The target is a thioredoxin family protein from an unclassified Haloplanus. Its binding site spans helices and loops, where nonpolar side chains lie among charged ones.

Target sequence: MTDTRTTDAPTPVRLDTAAALDRFVAAHDRALVEFYTAGCSACGAMEPVLGLVTEETGVPVAFVNPRGDPALIEDYDITRVPTLVVFEDGTPTDRLDDGFVGADRVVELLGYTDLL

The starting design is a helical minibinder of 74 residues: QELVIEEIIQRFELFMYRAWYRFERFLESKGLPITPETREEFINGMYYYIRENYRSERIRRRLIRLVEEFMAEQ

On the target, the site includes T37, G39 to S41, helical residues from P66 to E74, and the loop from D77 to V81. The binder meets it mainly with helix 1. All structures here are computed, and every outcome is a judgment of a predicted interface, not a measurement.

What happens with L14->V, in the middle of the binder's helix 1?

Prediction: The change is harmless, ranking about the same. Leucine lies against target I78, T79, R80 and V81, while the shorter valine touches I73, I78 and T79. Either nonpolar side chain seems acceptable, and the starting design is kept.

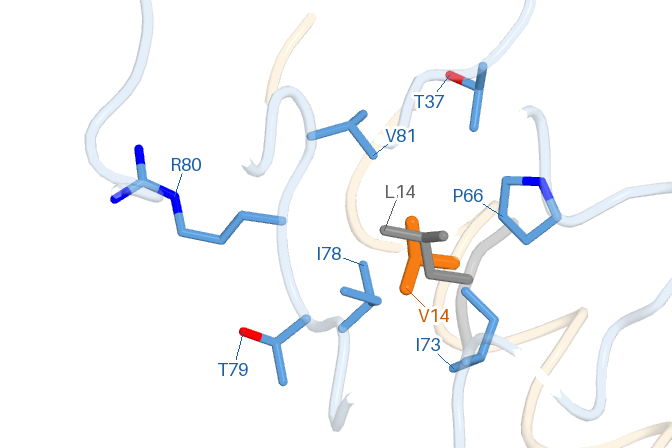
L14->V near target I73 and I78 to V81, with the old side chain gray, the new one orange and target residues blue. Here and below, any dashes link polar atoms that lie close in one sampled model; the description keeps to bonds found in a majority of the models.

How does E24->M, farther along helix 1, fare?

Prediction: It ranks better. Neither side chain has a lasting contact with the target. Binder R18 moves its hydrogen bond from the backbone of target I73 to that of I78, but the contacts do not clearly explain the gain. M24 is carried forward.

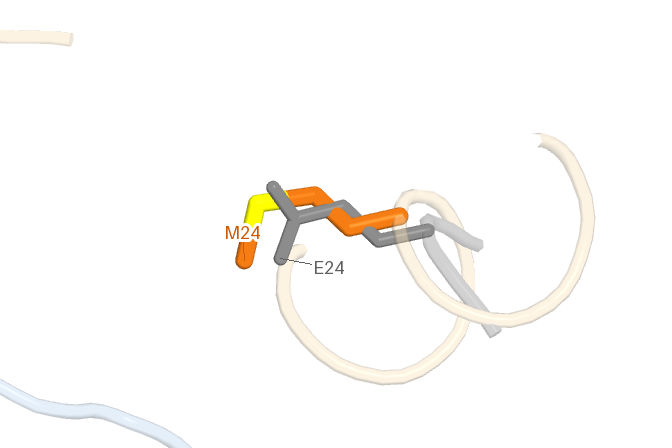
E24->M, with no target residue close enough to draw.

What does R18->Y do on helix 1?

Prediction: It is expected to hurt. Arginine forms salt bridges with target E74 and D77, rests on I73 and hydrogen-bonds to the I78 backbone. The tyrosine variant cannot be placed reliably, perhaps because a neutral ring cannot pair with those acids in the same way. R18 stays.

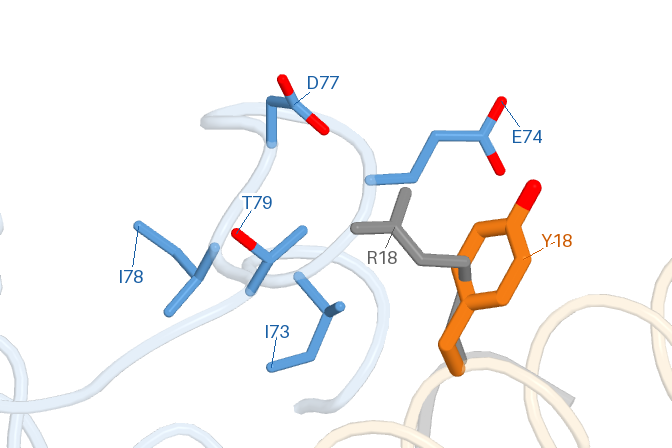
R18->Y beside target I73, E74, D77 and I78.

What follows from E6->K, a charge reversal early in helix 1?

Prediction: The variant ranks worse. Glutamate hydrogen-bonds to both the side chain and backbone of target S41, whereas lysine finds no regular partner. The salt bridge from binder E7 to target R80 also goes. S41 appears to favor a hydrogen-bond acceptor, so E6 makes chemical sense, and it remains.

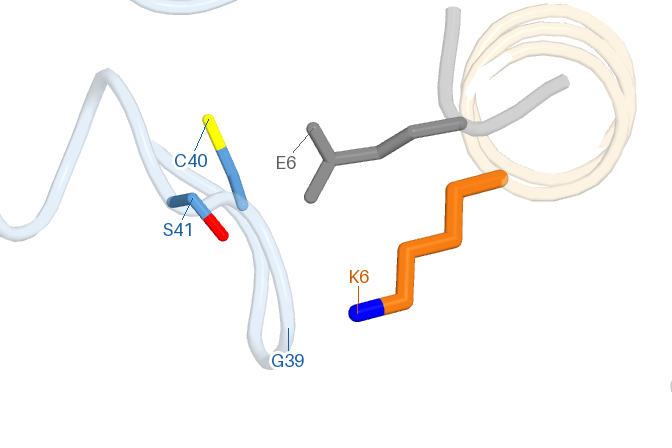
E6->K next to target G39, C40 and S41.

How do R18->E and Y21->R act together on helix 1?

Prediction: The pair is very harmful and is dropped. No trustworthy pose emerges. Glutamate would face the acidic target E74 and D77 that R18 pairs with, and arginine replaces a ring resting on target P70, A71 and E74. Charge repulsion is plausible, though this variant cannot apportion the loss.

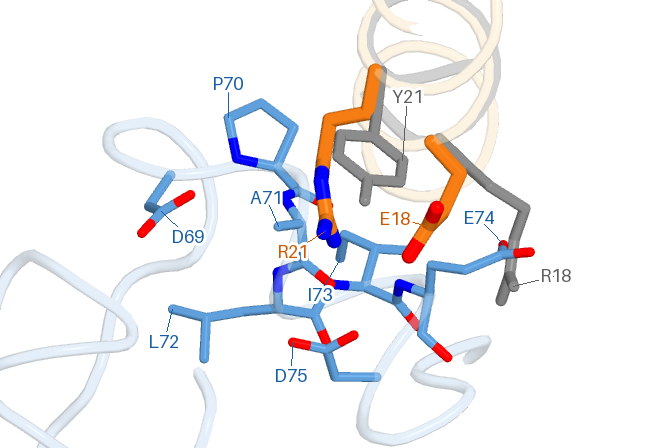
R18->E and Y21->R laid onto the earlier design's pose, near target P70, A71, I73 and E74.

What is the effect of E13->A on helix 1?

Prediction: It is predicted to impair binding. In the best design so far, glutamate touches target T37 and forms a salt bridge with R67. Alanine reaches neither, and binder E7 again loses target R80. Length and negative charge both seem useful here, and E13 is retained.

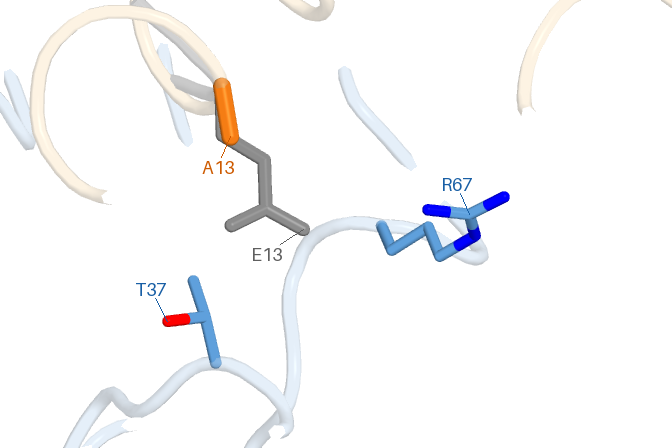
E13->A with target T37 and R67.

On helix 3, what comes of F70->Y?

Prediction: The change is expected to help. Both rings lie against target R67, and no new hydrogen bond to the target appears. Binder Y17 even loses touch with target P70, so the contacts leave the gain unexplained. Y70 joins M24 in the best design so far.

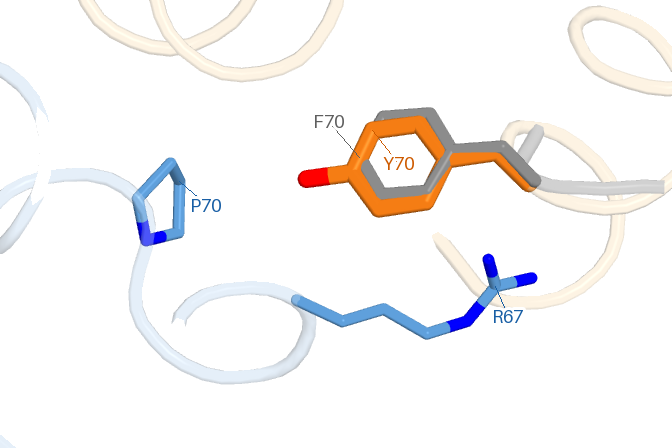
F70->Y beside target R67 and P70.

Back on helix 1, how does R22->Y compare?

Prediction: It ranks far worse. Arginine makes a salt bridge with target E74. Tyrosine still touches that glutamate and hydrogen-bonds to it, which suggests that a neutral contact is a poor substitute for charge pairing here. R22 stays.

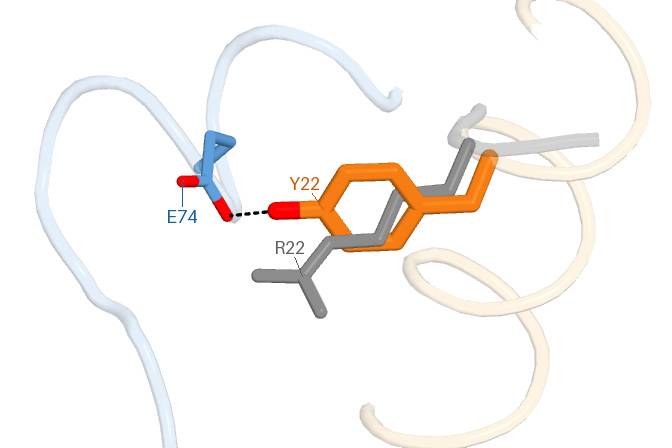
R22->Y facing target E74.

What happens when R11->L is combined with Y17->H on helix 1?

Prediction: Together they are expected to hurt badly. Binder R11 lies against target R80 despite their like charges, while binder Y17 covers target P66, R67 and I73 and hydrogen-bonds to R67. Removing a possible repulsion sounds attractive, but the variant's placement is uncertain, and neither change can be blamed alone. Both are discarded.

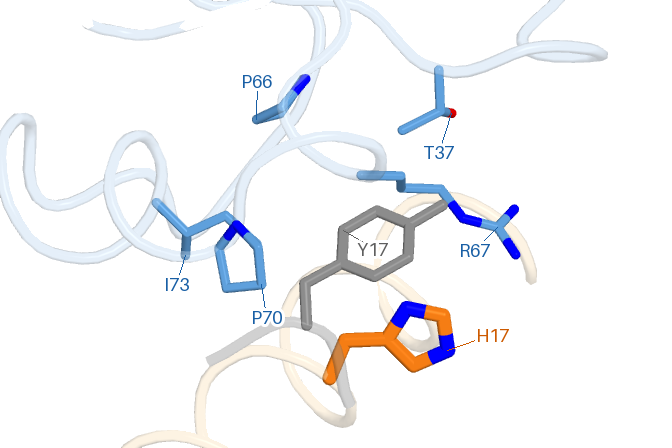
Y17->H among target P66, R67, P70 and I73.

What does the larger ring of Y70->W do on helix 3?

Prediction: This variant ranks worse. Tryptophan keeps tyrosine's contact with target R67, adds a hydrogen bond to its backbone and reaches target P70. However, R67 loses its salt bridge with binder E13 and its hydrogen bond with binder Y17. Those losses may outweigh the additions, and Y70 remains.

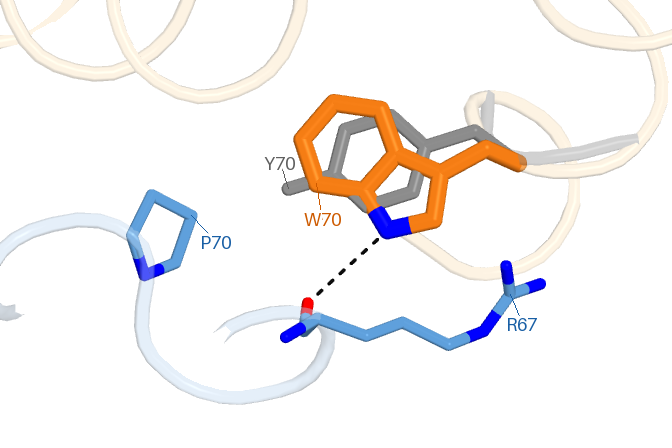
Y70->W alongside target R67 and P70.

How does the design respond to R18->H on helix 1 with E69->Q on helix 3?

Prediction: The pair is predicted to impair binding severely and is not kept. Histidine touches target I73 and hydrogen-bonds to E74, but lacks arginine's salt bridges and its bond to the I78 backbone. Binder E13 and R22 lose their salt bridges too. Binder position 69 only grazes target R67 either way, making position 18 the likelier cause, although it is not isolated.

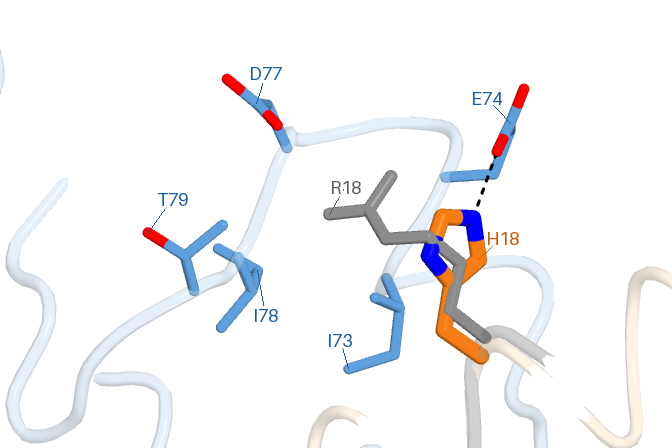
R18->H near target I73, E74, D77 and I78.

What about R22->H on helix 1?

Prediction: It is very harmful. The salt bridge to target E74 becomes a hydrogen bond, and binder Y17 slips off target P66. Histidine is mostly uncharged at neutral pH, so this result, like the tyrosine one, points to a need for positive charge. R22 is retained.

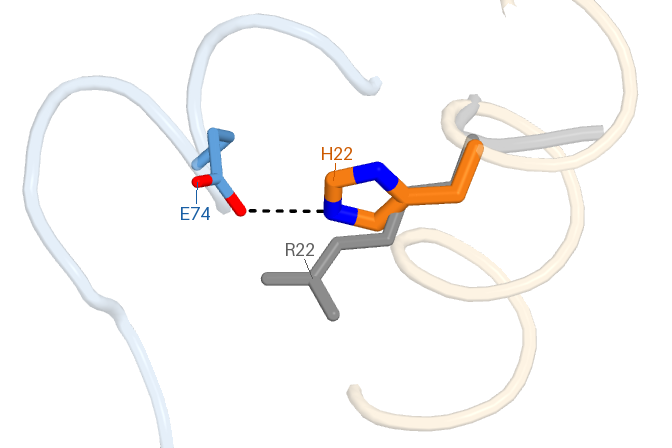
R22->H opposite target E74.

What results from L14->H with Y21->L, both on helix 1?

Prediction: The variant ranks far worse and is set aside. It has no dependable pose to inspect. A polar ring may sit poorly where L14 meets target I73 and I78 to V81, and leucine may cover target P70, A71 and E74 less well than tyrosine. Either or both could matter.

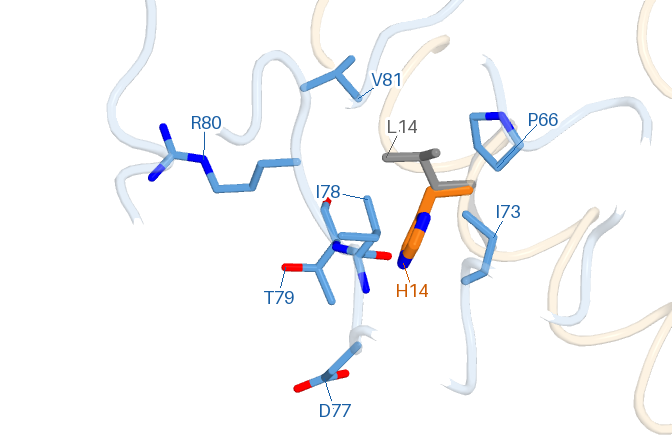
L14->H laid onto the earlier design's pose, near target I73 and D77 to V81.

How does Y21->D fare as a single change?

Prediction: It is expected to hurt greatly. Aspartate still touches target P70 and A71 but loses tyrosine's contact with E74, and the bridge from binder E13 to target R67 breaks. A small acid probably covers less surface and may repel E74. Y21 stays.

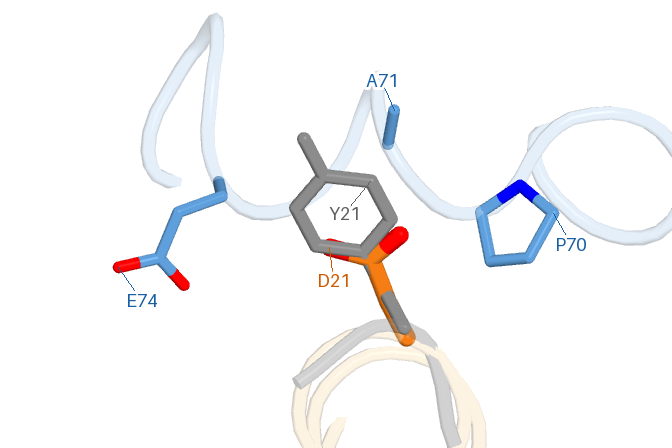
Y21->D with target P70, A71 and E74.

What does R18->M, a long but uncharged replacement, do?

Prediction: The ranking is far worse. Methionine keeps the contact with target I73 but gives up the salt bridges to E74 and D77 and the bond to the I78 backbone. Binder E13 also loses its bridge to target R67. Nonpolar contact alone appears unable to replace arginine's charged, hydrogen-bonding tip, and R18 remains.

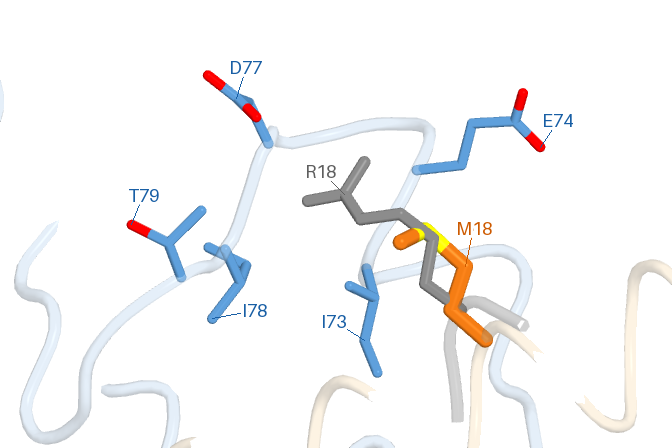
R18->M beside target I73, E74, D77 and I78.

What follows when E6->I and Q10->F make helix 1 more hydrophobic?

Prediction: These changes are predicted to be very harmful. Phenylalanine keeps glutamine's contacts with target C40 and V81 and adds G39, while isoleucine loses glutamate's hydrogen bonds to target S41. The lost bonds, the added bulk or both may be responsible. Neither change is kept.

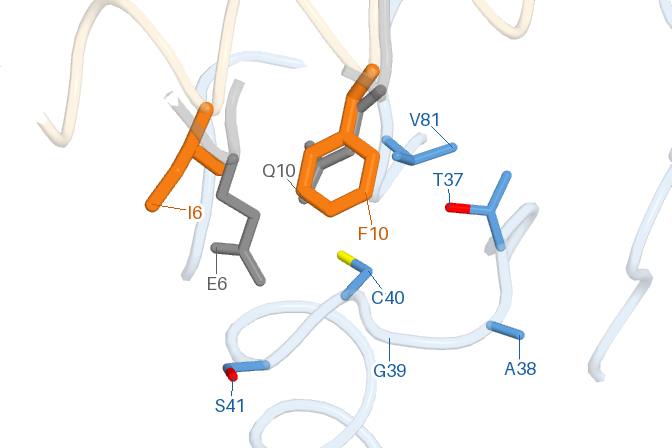
Q10->F and E6->I near target G39, C40, S41 and V81.

How do Q10->N and Y17->L compare with the best design so far?

Prediction: The pair is predicted to improve binding. On helix 1, the shorter asparagine preserves glutamine's contacts with target C40 and V81. Leucine stays against target R67 and I73, without tyrosine's P66 contact or hydrogen bond to R67, and binder E6 now nestles against target S41. Smaller side chains may let the helix settle better, but neither change earns the credit alone. Both are carried forward.

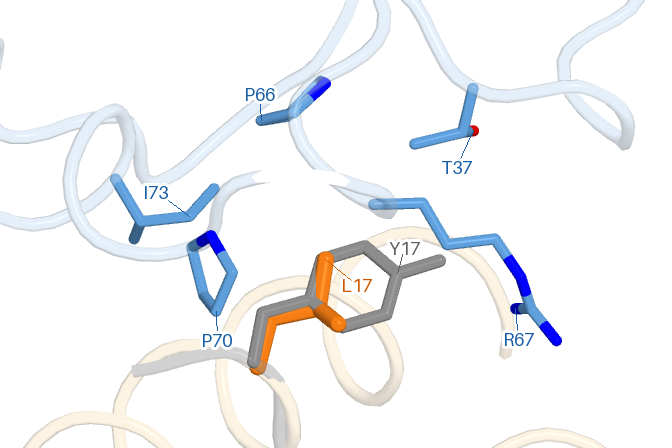
Y17->L among target P66, R67, P70 and I73.

At the same positions, what do N10->Y and L17->N bring?

Prediction: This variant ranks far worse. Its position on the target is unresolved. Tyrosine might crowd the spot where asparagine meets target C40 and V81, while a small polar residue might poorly replace leucine against target R67 and I73. N10 and L17 stay.

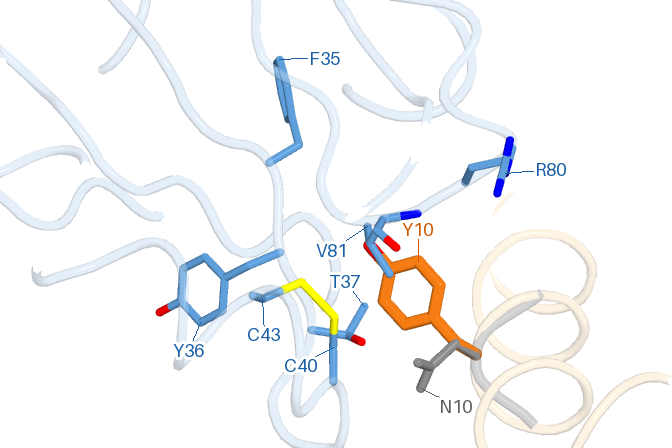
N10->Y laid onto the earlier design's pose, near target T37, C40, C43 and V81.

What does E6->I do on its own?

Prediction: It is expected to hurt, and E6 is kept. Glutamate's hydrogen bonds and close contact with target S41 give way to a glancing touch on G39. As with lysine, losing the acceptor is the likely cost. The drop is smaller than when Q10->F accompanies it, though the surrounding designs differ.

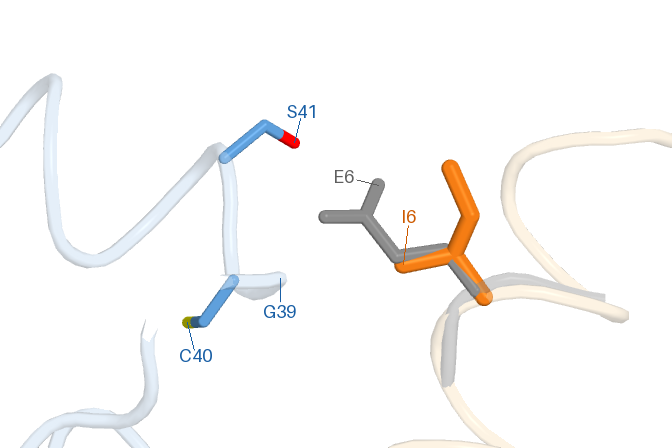
E6->I next to target G39, C40 and S41.

The best design overall carries Q10->N, Y17->L, E24->M and F70->Y. It ranks far better than the start, and its interface is predicted with confidence.

Final sequence: QELVIEEIINRFELFMLRAWYRFMRFLESKGLPITPETREEFINGMYYYIRENYRSERIRRRLIRLVEEYMAEQ

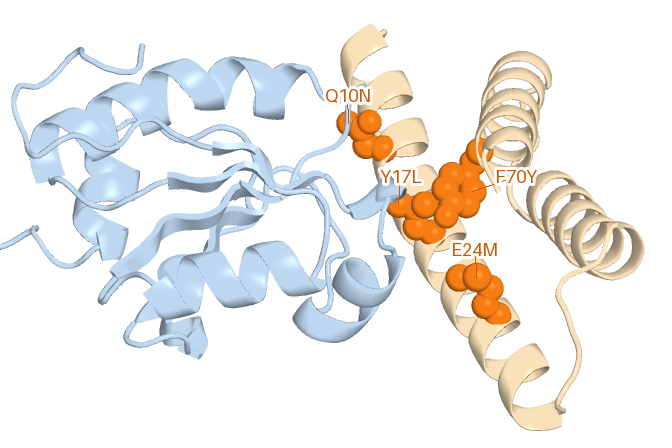
The final complex, with the target pale blue, the binder pale orange and side chains that differ from the start as orange spheres.

Against this target, the predictions favor a helix with a nonpolar center flanked by well-matched charges. The clearest preference is for arginine at binder positions 18 and 22: both pair with target E74, and R18 also reaches D77 and the I78 backbone. Glutamate is favored at binder position 6, for hydrogen bonds to target S41, and at 13, for a salt bridge with target R67. Binder E7 and E73 bridge to target R80 and R67 respectively, though neither is varied.

For close contact, the predictions favor leucine or valine at binder position 14 against the target loop around I78, and tyrosine at 21 over target P70, A71 and E74. Binder N10 and L17 are favored as a pair, the first against target C40 and V81 and the second against R67 and I73. Tyrosine is preferred to phenylalanine or tryptophan at binder position 70, and M24 is expected to help without any steady contact.

The predictions argue against neutralizing or reversing the paired charges tested, placing an acid beside target E74, or removing the acceptor that meets target S41. They also caution against adding a bulky ring whose new contacts come at the cost of an existing salt bridge.